Q: The target is an HPr family phosphocarrier protein from Succinivibrionaceae: MLKFNYIITNKEGVHARPAGIIIKKASEFNSLVELFAKGQTVSLKGGIFALMGLGLRAGDELDLTFKGDDEQAAYDAVTALIKELL

The starting design is a nanobody: QVQLVESGGGLVQAGGSLTLSCVASGRLSSDYEMGWFRQAPGKEREFVAAINSLRGIKNYADSVKGRFTISRDDAKNTVYLQMNSLKPEETAVYYCAAADIPGPGGRLSFIEYWGQGTQVTVSS

Co-folded model of the target and the binder:
């Protein structure tokens, strides 16, 4: 299981475009990809509006977990997108 | 280019049920998400439920799990929200939303569409 912690810097937060990009990428992998923020856990494998609904903004902290056979590949791809978009 | 039209709102007593409908007119891609947000007076719009077209994945806000059910009719581009055991605090304007995910060649231009909203009033 791999973990990633990040502080959002994008002033627009997590709106439909970054949410959709991240979730679509995570869905390419077999591993379970979960985001924890604001006391809630959201699966990144198919919930654009659920992710948007967390109301994440610049300065908010999120944690990701990656668990599965391809977890390193999922980690590398998803965290790169988070750093680029969020 | 896509219009969302909500229906089914109204007045209901606490403990009652309502079914909201949202019809998408225009062309959504084969990979889209539709769902519901709500906004009570003086509060920010909050997520309620959503369903993904290709994967069929449903997500619910914690506050409505077990009481609300989202479903879709693929042939009609229609999404339904069955709301059971309604509480007075669920009085709000309910908005349908869609996130259209253009075909695989597009660099991920996720287009958001919002309906005009439908009022749900739950009397105590």

How does it sit?

A: It surrounds the target's Phe49 with its own Glu33, Phe37, Phe47, Ala50, Ala97 and Ala99, numbered sequentially along the chain. In CDR1, Glu33 also hydrogen-bonds to the target backbone at Ile48 and Phe49, and Asp31 forms a salt bridge with target Lys24. From CDR3, Phe110 lies against the target helix bearing Ala16, Gly20 and Ile21. All structures and effects here come from comparing computed predictions, and none is measured.

Q: Gain, loss or no change from I57L+N59T in the binder?

A: A predicted gain, so this design becomes the parent sequence. In CDR2, Leu57 rests on target Gly46 as isoleucine did, while Thr59 loosens the contact with target Ala50. Farther away, binder Leu108 gains a backbone hydrogen bond to target Arg17, Phe110 reaches target Lys24, and Glu112 bonds to the backbone of target Ala16. The benefit may lie in this reseating, but neither replacement can take sole credit.

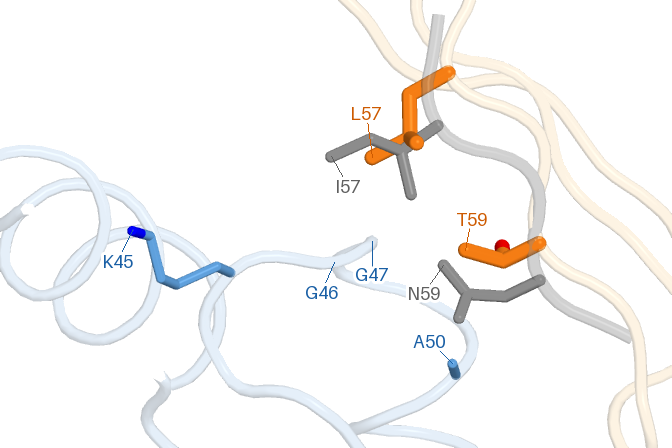
I57L+N59T beside target Lys45, Gly46, Gly47 and Ala50, with old side chains gray, new ones orange and target residues blue. Each close-up shows one of several predicted models, with close polar atoms joined by dashes; a bond that most other predictions lack is treated as absent in the text.

Q: Give me a call on L57T+F110E: keep, cut, or indifferent?

A: Cut; predicted binding worsens. Binder Thr57 still meets target Gly46, but Glu110 finds no stable partner where phenylalanine covered target Arg17, Gly20, Ile21 and Lys24. The hydrogen bonds from binder Leu108 and Glu112 also go. A carboxylate is probably a poor substitute for a broad nonpolar ring on this helix face.

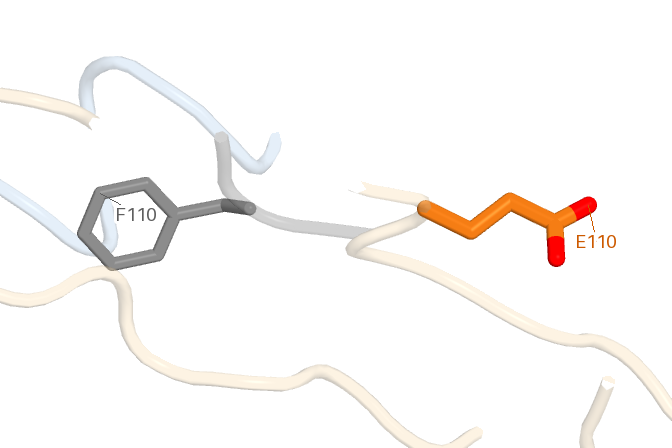
F110E, with the old binder laid onto the new pose and no target residue near enough to draw.

Q: Is G35A+A98G affinity-enhancing, affinity-reducing, or affinity-neutral?

A: Affinity-reducing, by prediction. Binder Ala35 presses on target Phe49, which glycine only grazed, while position 98 stays peripheral. The binder's Ala50 loses that ring, so the added methyl may disturb its fit. Glycine could also make CDR3 floppier.

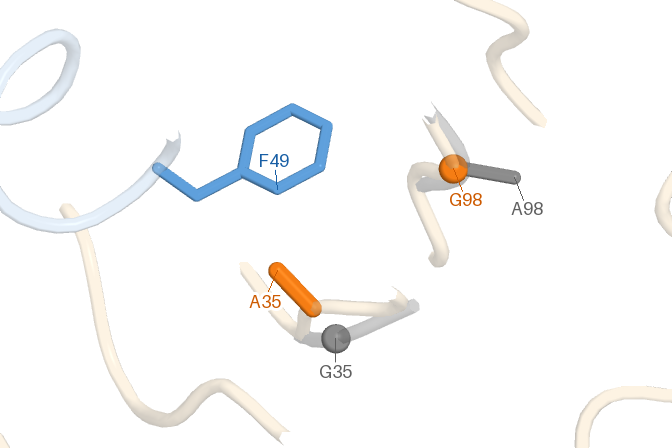
G35A+A98G near target Phe49.

Q: Briefly: G35A+R55Y and binding?

A: The pair is predicted to impair it. Binder Ala35 again meets target Phe49, and Tyr55 lacks arginine's faint contact with target Lys45. The pose shifts, separating binder Ala50 from target Phe49 and binder Ile101 from target Ile48. Both designs with G35A suggest little room there, though neither isolates it.

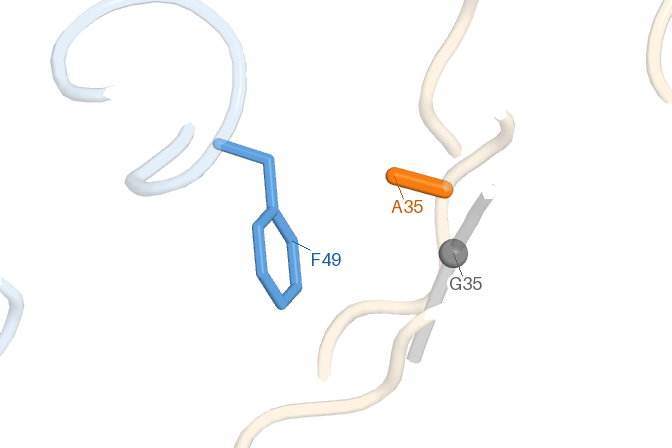
G35A next to target Phe49.

Q: Is D31E+L57Q a gain, a loss or no change?

A: A computed loss. Binder Glu31 keeps the negative charge but loses the salt bridge to target Lys24, suggesting that side-chain length matters too. Polar Gln57 only skims target Gly46, where leucine sat snugly. Either replacement could be responsible.

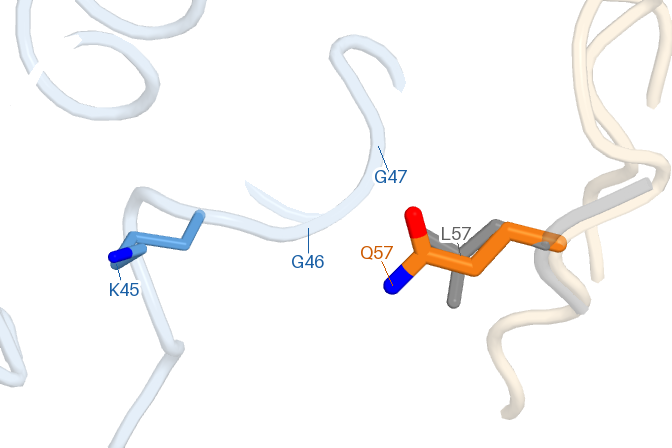
L57Q beside target Lys45, Gly46 and Gly47.

Q: Your call on A97S: keep, cut, or indifferent?

A: Cut; binding is expected to weaken. Binder Ser97 touches target Phe49 just as alanine did, while the backbone bond from binder Leu108 to target Arg17 disappears. A hydroxyl is costly to take out of water without a good partner, which may explain why it suits this nonpolar pocket less.

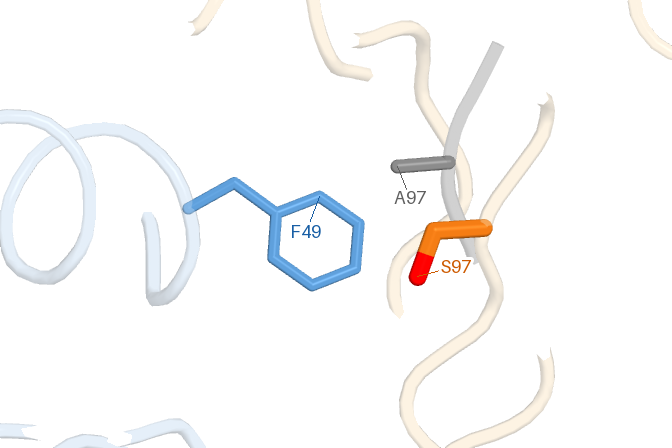
A97S next to target Phe49.

Q: Categorise E33W+A99V: does it enhance affinity, reduce it, or leave it alone?

A: It sharply reduces predicted affinity. Binder Trp33 lies against target Gly46, Ile48 and Phe49, but glutamate's hydrogen bonds to the backbone are gone. Binder Val99 extends beyond target Phe49 to Ala16, Ile48 and Met52, while binder Leu57 and Ile101 lose contacts. The added nonpolar surface apparently cannot repay what is lost.

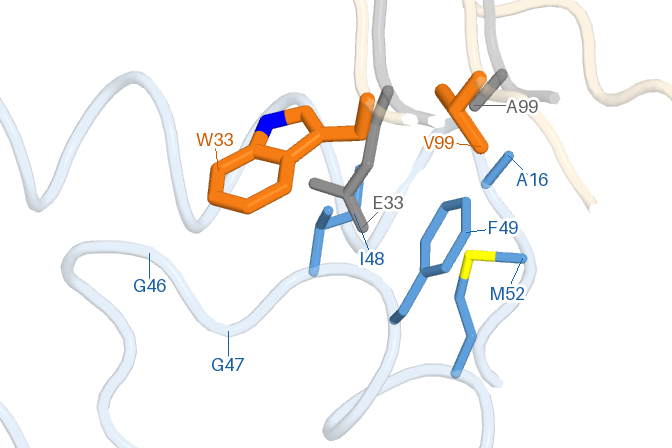
E33W+A99V among target Ala16, Gly46, Gly47, Ile48, Phe49 and Met52.

Q: Briefly: A99V alone and binding?

A: It improves modelled binding and joins the parent sequence. Binder Val99 keeps alanine's contact with target Phe49 and adds target Ile48, plausibly filling spare hydrophobic space. The backbone of binder Pro102 also bonds to target Lys24. This points to E33W as the trouble in the previous pair.

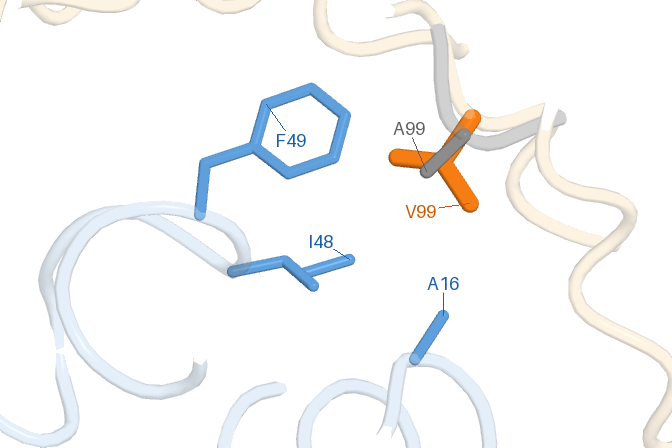
A99V with target Ala16, Ile48 and Phe49.

Q: Gain, loss or no change from V99L+I101G?

A: A large predicted loss. Binder Leu99 meets target Ile48 and Phe49 as valine did, but Gly101 gives up isoleucine's hold on target Ile48. Binder Phe110 also slips off target Arg17 and Ile21. Extra bulk at 99, extra flexibility at 101, or both may unsettle CDR3.

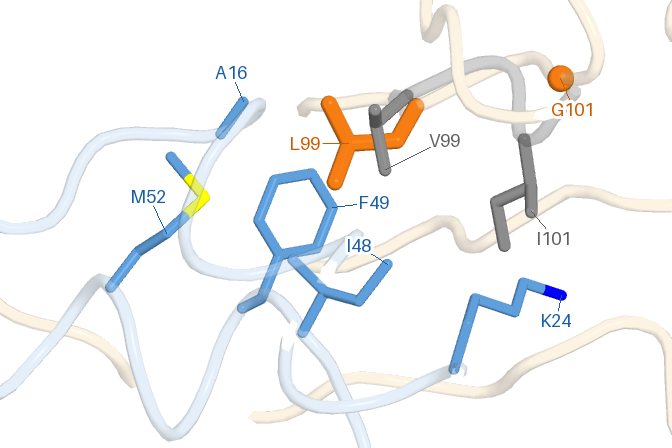
V99L+I101G among target Ala16, Lys24, Ile48, Phe49 and Met52.

Q: Keep, cut, or indifferent on P102L+G103R?

A: Keep; predicted binding improves, and both enter the parent sequence. Neither new residue holds a lasting contact, whereas binder Pro102 bonded to target Lys24 and Gly103 brushed it. Elsewhere, binder Asp31 gains a salt bridge to that lysine and Val99 reaches target Ala16, though binder Ile101 and Phe110 give up some contact. The loop may settle differently, but the contacts do not clearly explain the gain.

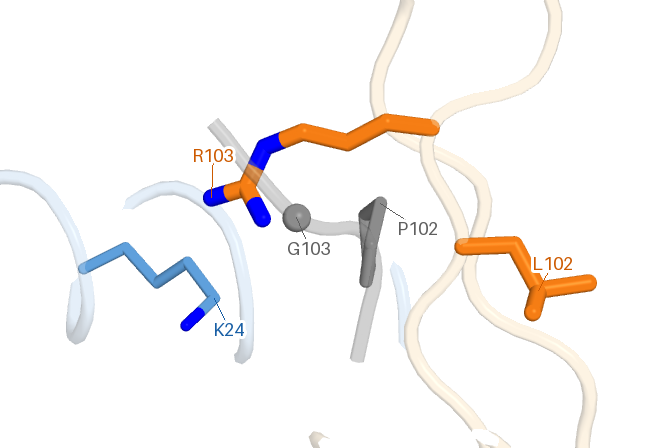
P102L+G103R near target Lys24.

Q: How does T59N+E112K classify: affinity-enhancing, reducing, or neutral?

A: Strongly affinity-reducing, as computed. Binder Asn59 returns to target Ala50. Lys112 still touches target Ala16 but loses glutamate's hydrogen bond to its backbone. That alanine begins a helix, where exposed amide groups generally welcome a negative charge, so lysine is a likely misfit. Reverting position 59 may contribute as well.

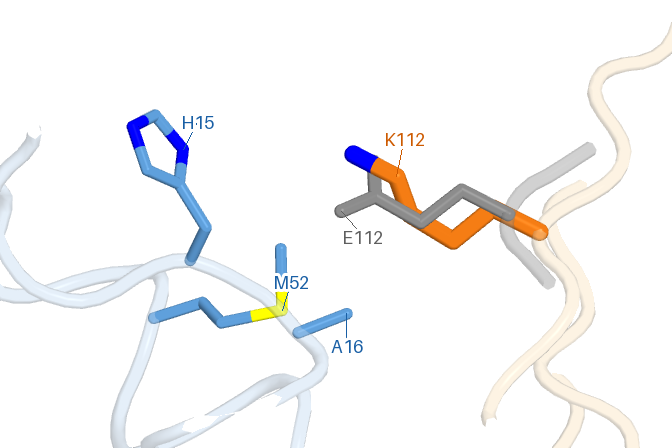
E112K beside target His15, Ala16 and Met52.

Q: In short, what does L57I+P104I do to binding?

A: Essentially no predicted effect, so the parent sequence stays. Binder Ile57 trades leucine's contact with target Gly46 for a glancing one with target Lys45, and position 104 has no settled contact before or after. Binder Arg107 nears the like-charged target Arg17 without an evident net cost.

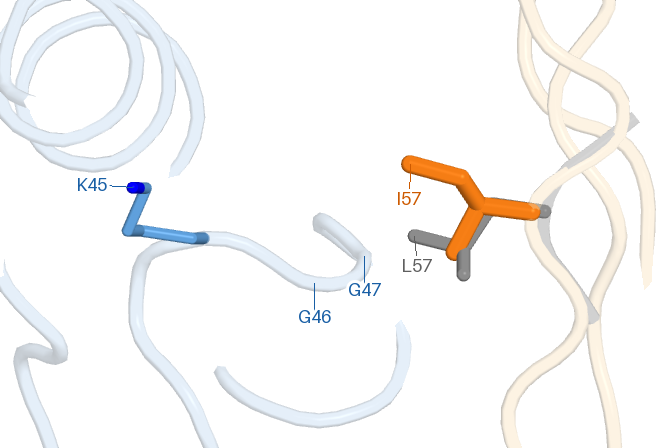
L57I beside target Lys45, Gly46 and Gly47.

Q: Does E33V+V99I bring a gain, a loss or no change?

A: A large loss in the prediction. Binder Val33 still touches target Phe49, but drops target Gly47 and Ile48 along with the backbone hydrogen bonds. Binder Ile99 keeps valine's partners and adds target Met52. Again, more hydrophobic contact seems no substitute for the glutamate, although the two replacements are not separated.

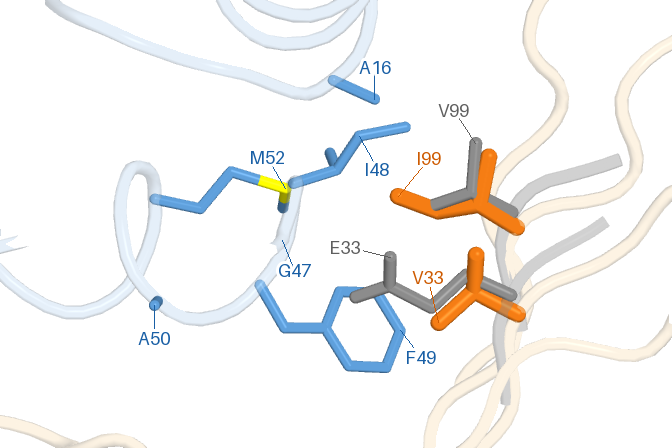
E33V+V99I among target Ala16, Gly47, Ile48, Phe49, Ala50 and Met52.

Q: Give me a call on E33G+G35L: keep, cut, or indifferent?

A: Cut; expected binding is far worse. The binder cannot be placed reliably, so its new contacts are unknown. Plausibly, Gly33 removes the anchor on the target backbone while Leu35 crowds the space that glycine left for target Phe49.

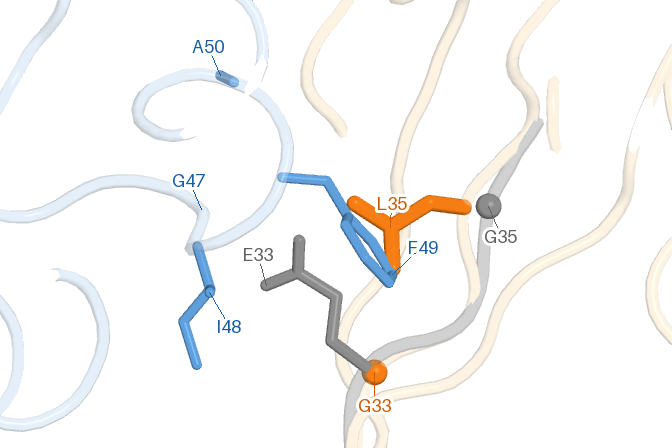
E33G+G35L laid onto the earlier design's pose, with target Gly47, Ile48, Phe49 and Ala50.

Q: Categorise L57W+R103P: enhancing, reducing, or neutral for affinity?

A: Predicted to reduce it greatly. Binder Trp57 leans on target Lys45 instead of Gly46, while position 103 remains without a stable partner. The large ring may fit poorly, or proline may restrict CDR3's shape; the contacts alone do not account for so large a drop.

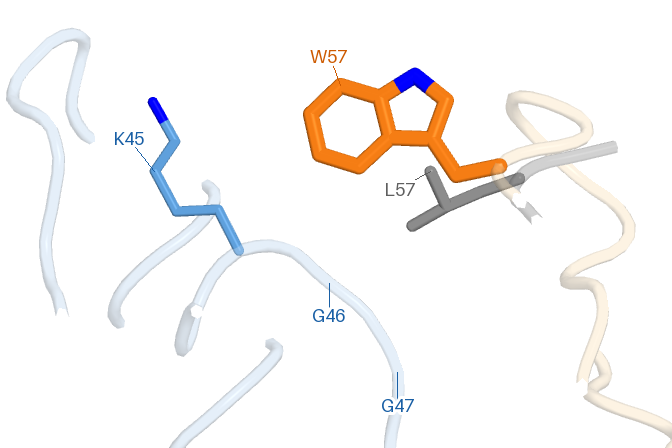
L57W beside target Lys45, Gly46 and Gly47.

Q: Briefly: A97N and binding?

A: It impairs modelled binding. Binder Asn97 keeps alanine's contact with target Phe49, but binder Glu112 loses its hydrogen bond to target Ala16. Like serine, asparagine is larger and more polar than alanine, and either property could be unwelcome beside the ring.

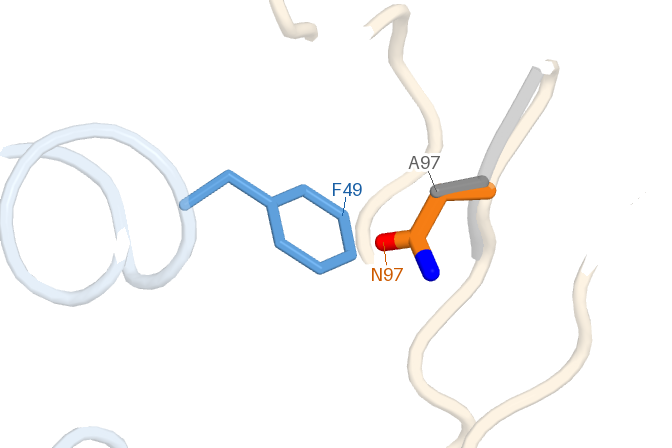
A97N next to target Phe49.

Q: Which design comes out best overall?

A: The one carrying I57L+N59T+A99V+P102L+G103R: QVQLVESGGGLVQAGGSLTLSCVASGRLSSDYEMGWFRQAPGKEREFVAAINSLRGLKTYADSVKGRFTISRDDAKNTVYLQMNSLKPEETAVYYCAAVDILRPGGRLSFIEYWGQGTQVTVSS

Its predicted binding is far better than the starting design's, and its interface is modelled with confidence.

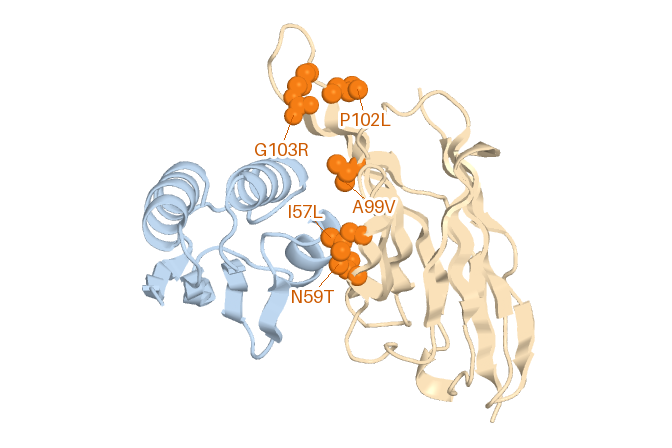
The whole final complex, with the target pale blue, the binder pale orange and side chains that differ from the start as orange spheres.

Q: What does this target want from a binder?

A: The predictions favor a close, nonpolar pocket for target Phe49, lined by binder Phe37, Phe47, Ala50, Ala97 and Val99, with Gly35 apparently leaving room. The cleanest evidence is for valine over alanine at 99, and alanine over serine or asparagine at 97.

Around that pocket, they favor acidic side chains that bond to the target backbone: binder Glu33 at target Ile48 and Phe49, and binder Glu112 at target Ala16. Binder Phe110 supplies an aromatic cover for the helix, and position 57 accepts leucine or isoleucine. Salt bridges join binder Asp31 to target Lys24 and binder Glu44 to target Arg57. These preferences rest on paired replacements or contacts alone, so they are less certain. Binder Leu102 and Arg103 help as a pair, apparently indirectly.

On the binder, the predictions argue against giving up Glu33 or Glu112, enlarging position 35, putting a polar group at 97 or a charge at 110, and stripping the side chain from 101. Extra hydrophobic contact looks useful when the backbone hydrogen bonds survive alongside it.